# A helical minibinder on a tRNA_anti-like protein

The surface covered by the binder lay across several β-strands, their adjoining loops and a helix of the target, a tRNA_anti-like protein from a Saprospiraceae bacterium. It mixed exposed hydrophobic side chains with acidic and other polar ones. All structures and outcomes described here came from computation, and none was measured.

Target sequence: MKKYYLGISLIIFCIAGFYVYSTYNKPHKNLLNQKAEFVVKPDEWILEFDTDEVKALNKYLNKIVEVEATLLDVQTIENKTLWTLKTGSELVNIQCEMDPRFIKDAMKHAKKGERVRIQGLCSGKLMDIVLSQVVCLN

Starting binder, 86 residues: VNYARLAEHFFFSLLRNLKKGNIKKLRKKIRYFFKYLDRRGKLSRRQKRAFRGFLRFVKKNAGNEDKLKKELKDFKEFFKDIFARD

Here is the predicted structure of the unmutated complex.
Amino acid sequence: MKKYYLGISLIIFCIAGFYVYSTYNKPHKNLLNQKAEFVVKPDEWILEFDTDEVKALNKYLNKIVEVEATLLDVQTIENKTLWTLKTGSELVNIQCEMDPRFIKDAMKHAKKGERVRIQGLCSGKLMDIVLSQVVCLN
Amino acid sequence: VNYARLAEHFFFSLLRNLKKGNIKKLRKKIRYFFKYLDRRGKLSRRQKRAFRGFLRFVKKNAGNEDKLKKELKDFKEFFKDIFARD
Repeated sequence: MKKYYLGISLIIFCIAGFYVYSTYNKPHKNLLNQKAEFVVKPDEWILEFDTDEVKALNKYLNKIVEVEATLLDVQTIENKTLWTLKTGSELVNIQCEMDPRFIKDAMKHAKKGERVRIQGLCSGKLMDIVLSQVVCLN
Repeated sequence: VNYARLAEHFFFSLLRNLKKGNIKKLRKKIRYFFKYLDRRGKLSRRQKRAFRGFLRFVKKNAGNEDKLKKELKDFKEFFKDIFARD
């Protein structure tokens, strides 16, 4: 057995493992400590996307957006906590992926039918507007 | 833009409406999604047929939550790859 093949294989494995570890453990932004770049109303926000999708994406994508709206639903799916916010539309809602680091504090305010004030990173709109890393500001 | 993630949230929304028994709204959301993809040229002829079949299946089985839930999961996997390539 050629021992330098084993040594090279171990080095490659360690390099790959370090890369995966470093990528996986990168700190995410803490939105509790940052001011939203935009404060929007749900119906006006939907209208911006419906009027000019490309312009709305250029404006909001990956920006911190604050929204105040009625909480329609809380779901736990695949270890994610999702908040669905009411809009004036039958078909379009605001879907919030809650930041797991702050979920205990957010869930203190997770009463369906009550107004919540949140902010998150805009991921865009396919049907629903999606926010990620969402924190509750109440 | 991560369209695969946005599509995932669309299917979470469908599951929510299914659980609440809102079959008419469920069908409206599926039809809206179909029109959205079709207008952007994202659907093959085979995929258009699958969408239309899925809408008929949802209408035919409106009273059977378990059957609809299973079919919705299969539909999600069938279309998940549309956005993974962009």

The binder's helix 1 ran over the target's strands, from S123 and V130 toward D73. Helix 2 met the target's loops at L91 and L126 and reached its helix at E53, while helix 4 touched L126 and E78. Each trial altered the running best, initially the starting design.

## The target's S123–M127 segment

Trial 1 combined L6M and S13L in helix 1 and ranked far lower than the start. Binder L6 had nestled against target S123, G124, K125, L126 and V130, while binder S13 only grazed Q95 and D128. The mutant could not be placed reliably, so its contacts offered no explanation. Flexible methionine may have fitted less well than branched leucine, or L13 may have crowded its polar neighbors.

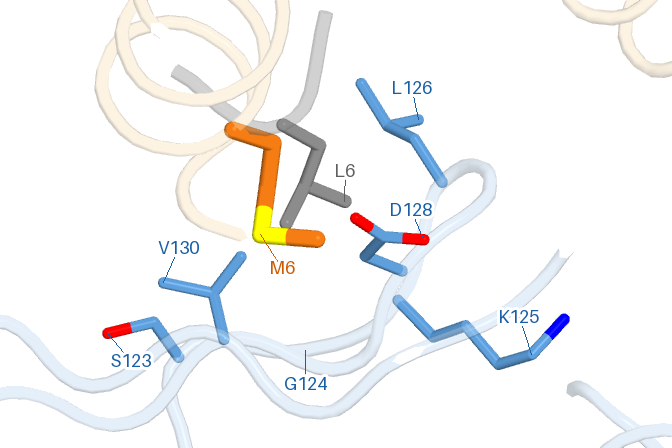
L6M beside target S123–L126, D128 and V130, with the old side chain gray, the new one orange and target residues blue. Here and below, any dashes link polar atoms that lie close in one sampled model; the discussion ignores those that don't recur across predictions.

Trial 2, F33L in helix 2 with F79L in helix 4, was predicted to boost binding. Binder L33 lay against target L126 as phenylalanine had, and position 79 made no persistent target contact in either form. Binder F12 picked up target E78, while binder K28 lost its salt bridge to E90. These changes did not explain the gain, though smaller side chains may have let the helices settle differently. Both mutations were carried forward.

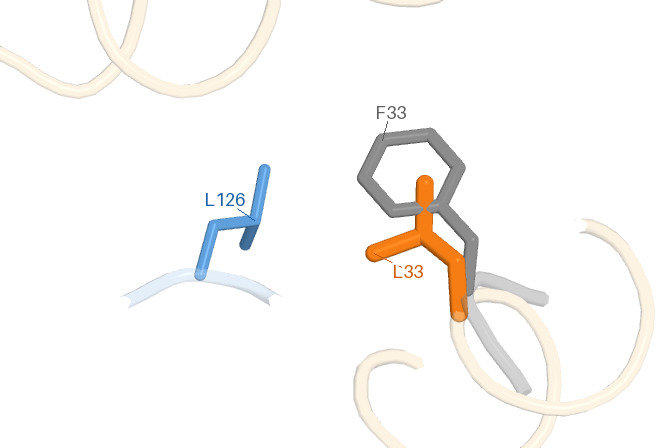
F33L beside target L126.

With V1L, F10M and L37D in trial 3, computed binding went down sharply. The binder's N-terminal residue still touched target L57 and L61, and M10 still met target M127. Binder position 37, in helix 2, remained at the fringe of target L126, but binder Y36 lost hold of that leucine. A charged aspartate may have disturbed the binder's own hydrophobic packing, although it was not tested alone.

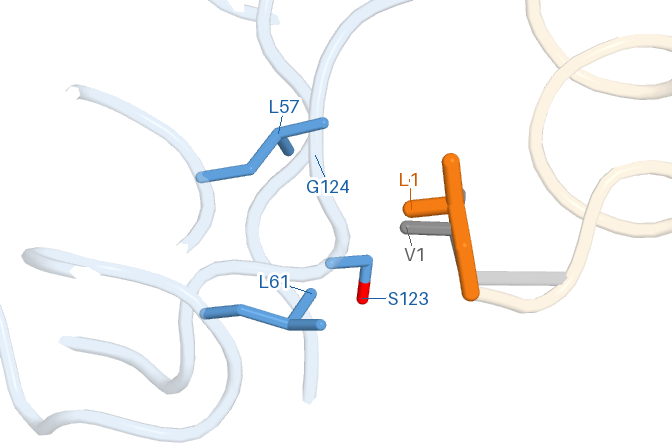
V1L with target L57, L61, S123 and G124.

## The strands beneath helix 1

Trial 4 introduced E8K, R16F and Y32A and ranked level with the running best. In helix 1, binder K8 traded a salt bridge with target K80 for a like-charge pairing, but escaped repulsion from E78. Binder F16 lay against target L72 and D73, giving up arginine's hydrogen bond to T84. In helix 2, A32 kept target M127 and lost L91. Either these contacts mattered little or the changes offset one another.

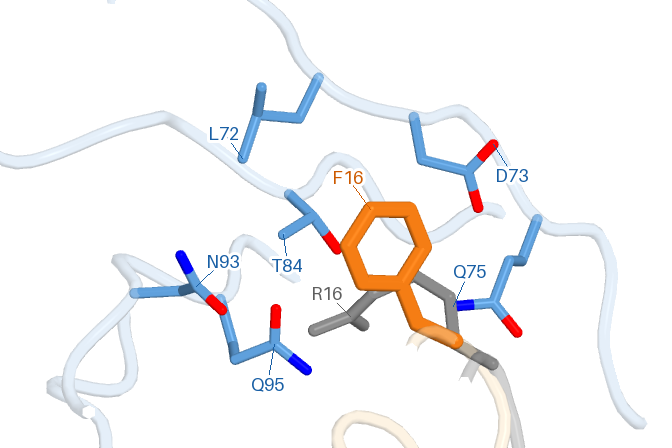
R16F near target L72, D73, Q75, T84, N93 and Q95.

F12Y, L33M and L55I, in trial 5, left computed binding essentially unchanged. Binder Y12 kept the ring against target I77 and L82 and added a hydrogen bond to E78. Binder M33 reached target M127 as well as L126, while position 55, in helix 3, stayed off the interface. The added contacts brought no evident net benefit.

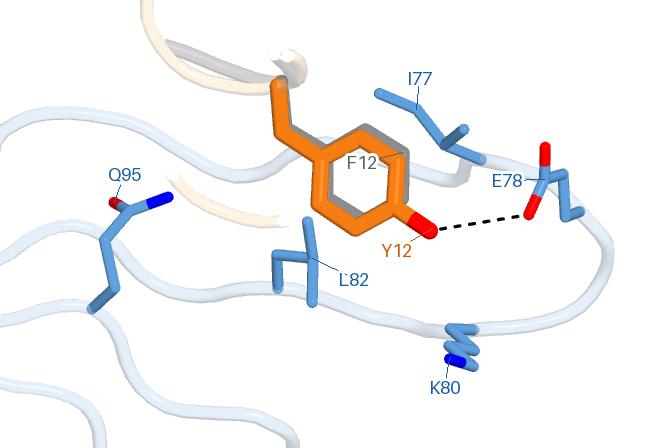
F12Y among target I77, E78, K80, L82 and Q95.

Trial 6 paired F12W with K20Y and was expected to bind about as well as the running best. The larger ring at binder position 12 still covered target I77 and L82, suggesting room for different aromatics. Further along helix 1, Y20 replaced a salt bridge to target D73 with packing against it and hydrogen bonds to D73 and K112.

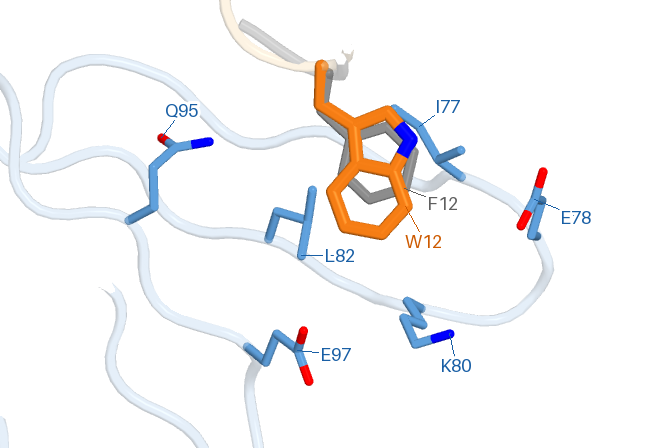
F12W among target I77, E78, K80, L82, Q95 and E97.

## The loops at target L91 and M127

Trial 7 brought R5T, F10V and Y32K, giving a design expected to be a stronger binder. In helix 1, T5 gave up arginine's salt bridge to target E97, while the compact V10 touched both L126 and M127, where phenylalanine had met only M127. Binder K32 lay along target L91 and V92 instead of L91 and M127, plausibly using the hydrocarbon part of its side chain. Binder S13 also gained a hydrogen bond to target D128. No single mutation could be credited, and all three joined the running best.

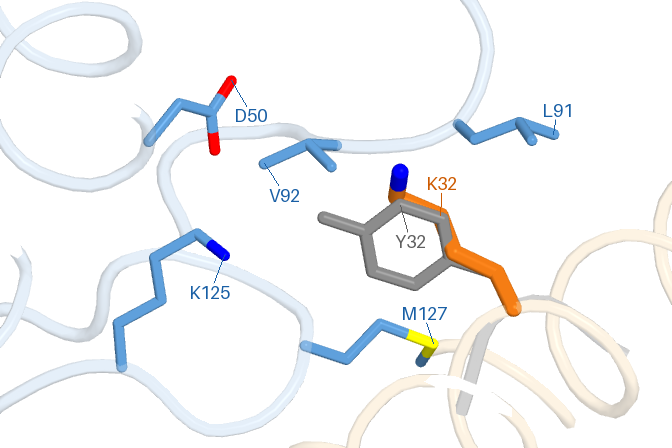
Y32K with target D50, L91, V92, K125 and M127.

In trial 8, V10F, K19R and F83L made no appreciable difference to the ranking. Restoring binder F10 removed that position's contact with target L126, which suggested that valine alone had not produced the preceding gain. Binder R19, in helix 1, merely brushed target Q75 and I77, and L83, in helix 4, preserved the hydrophobic contact with L126.

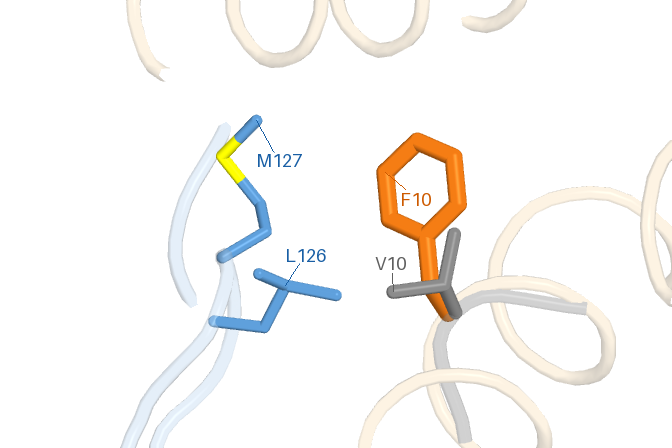
V10F beside target L126 and M127.

## The polar borders of the interface

Predicted binding held steady with H9N, K29R and F83V in trial 9. Binder N9, in helix 1, retained histidine's hydrogen bond to target E97 and its packing against Q95 and V130. In helix 2, R29 reproduced lysine's salt bridge to target D128, hydrogen bond to the L91 backbone and contacts with L91 and M127. Binder V83 still reached target L126, so each replacement apparently did its predecessor's job.

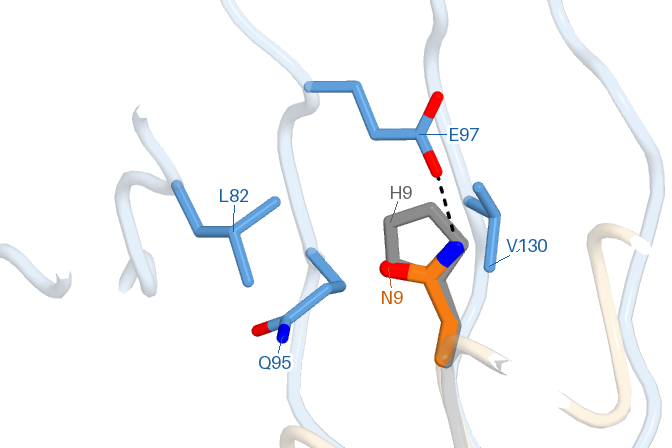
H9N with target L82, Q95, E97 and V130.

Trial 10, F12Y with K24R, ranked alongside the running best. Binder Y12 stayed on target I77 and L82 and hydrogen-bonded to E78 and, through a backbone group, to Q75. Position 24, in helix 2, had no lasting target contact. As in trial 5, new hydrogen bonds did not register, perhaps because exposed polar groups are already well satisfied by water.

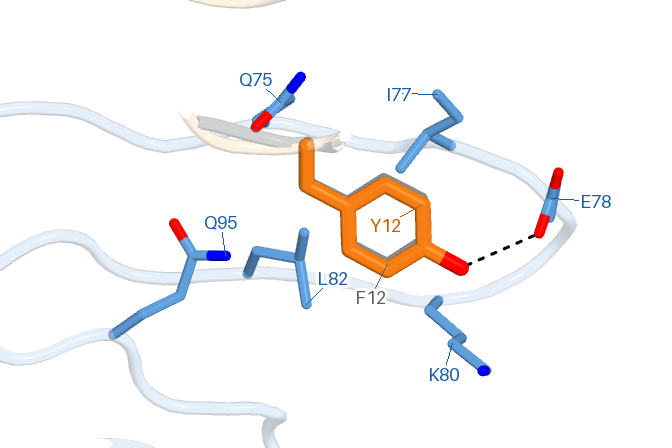
F12Y near target Q75, I77, E78, K80, L82 and Q95.

R16L, K25R and K29R, in trial 11, were predicted neither to boost nor to diminish binding. Binder L16 kept contact with target D73 but surrendered hydrogen bonds to T84 and Q95. In helix 2, R25 formed new ones to target N93 and the E90 backbone, possibly compensating, while R29 again preserved lysine's interactions.

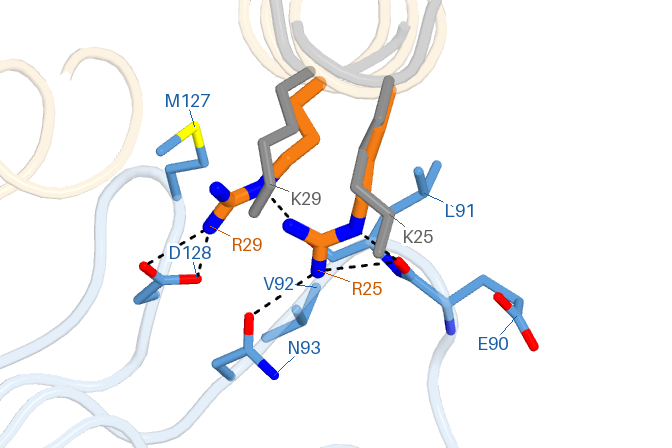
K29R and K25R beside target E90–N93, M127 and D128.

Trial 12 made L15A and K20H in helix 1, and computed binding stayed about the same. Binder position 15 only skimmed target Q75 and I77 with either side chain. Binder H20 lost the salt bridge to target D73, which, as in trial 6, appeared dispensable.

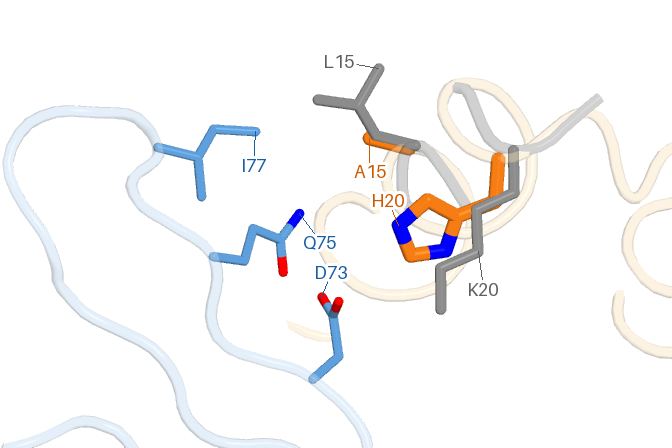
L15A and K20H near target D73, Q75 and I77.

Trial 13, R16Y with K29E, was expected to give a much weaker binder. The binder shifted on the target, and Y16 left target D73, T84 and Q95 for Q75 and I77. Binder E29 held none of lysine's contacts with target L91, M127 and D128. Because F16 and L16 had been tolerated, the likelier cause was the charge reversal, which put a carboxylate where a cation had paired with D128.

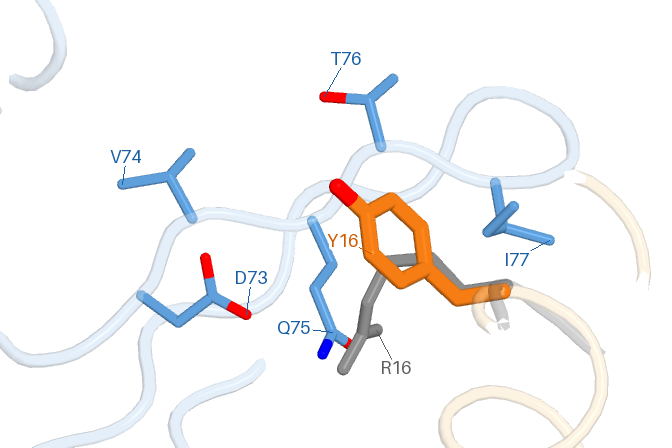
R16Y near target D73–I77, with the old binder laid onto the new pose.

## Target L126 and the surrounding surface

L6R, V10I and K20P, in trial 14, ranked far below the running best. Binder R6 kept only target L126 from leucine's snug site, I10 retained M127 but lost L126, and P20 let go of D73. Binder V1 also came away from target L57 and L61. A long, charged side chain probably suited the position 6 site poorly, but proline could also have distorted helix 1.

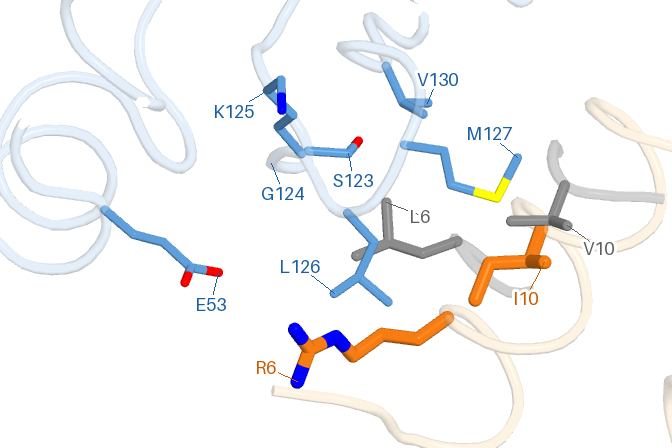
L6R and V10I with target E53, S123–M127 and V130.

Trial 15 combined L6W and L15I and was predicted to diminish binding greatly. Binder W6 touched target L126 and hydrogen-bonded to the S123 backbone, but lost the packing against G124, K125 and V130. Binder I15 remained peripheral, at a position that had accepted alanine. The bulky indole therefore seemed the likelier cause.

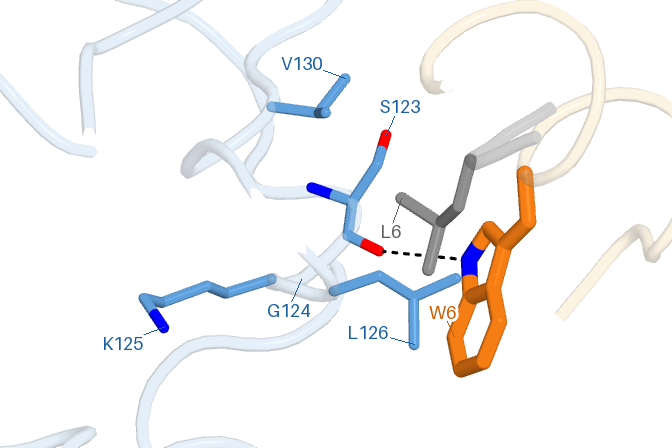
L6W beside target S123–L126 and V130.

Computed binding went down with H9Q, R16S and R40H in trial 16. Binder Q9 kept target E97 and V130 but lost Q95. Binder S16 hydrogen-bonded to target D73 and no longer reached T84 or Q95. In helix 2, H40 offered target E53 a hydrogen bond in place of a salt bridge. These losses may have added up, but their shares could not be separated.

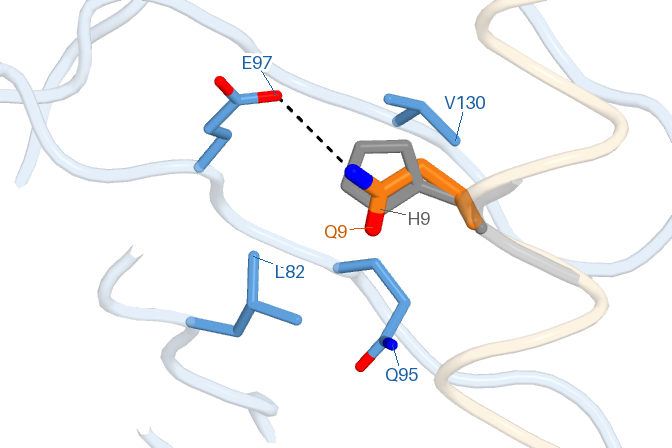
H9Q with target L82, Q95, E97 and V130.

## The interface as a whole

The best design came from trial 7 and carried R5T, F10V, Y32K, F33L and F79L. It ranked far higher than the start, with a confidently modelled interface.

Final binder: VNYATLAEHVFFSLLRNLKKGNIKKLRKKIRKLFKYLDRRGKLSRRQKRAFRGFLRFVKKNAGNEDKLKKELKDFKEFLKDIFARD

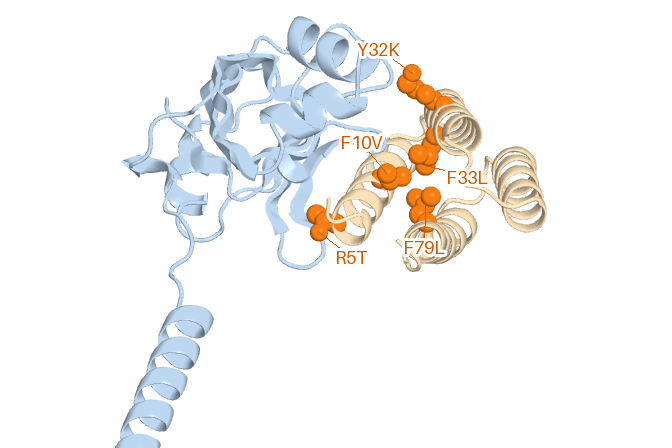
The final complex, with the target pale blue, the binder pale orange and side chains that differ from the start shown as orange spheres.

The predictions favored leucine at binder position 6, fitted against target S123–L126 and V130. Every design that replaced it fared far worse, though each carried other mutations. Around target L126 and M127, they favored hydrophobic side chains at binder positions 10, 33 and 83, with latitude in size. Binder position 12 accepted phenylalanine, tyrosine or tryptophan over target I77 and L82.

Among polar contacts, the predictions favored lysine or arginine at binder position 29 facing target D128, and histidine or asparagine at position 9 for target E97. Binder Y36 and R40 held target E53 in the best design, though their individual worth was not established. Salt bridges from binder positions 5 and 20 seemed expendable, and extra hydrogen bonds at the edges earned no clear gain. The changes to avoid, as inferred from combined mutations, were bulk or charge at binder position 6, acids at 29 or 37, proline in helix 1, and weakening several polar contacts at once.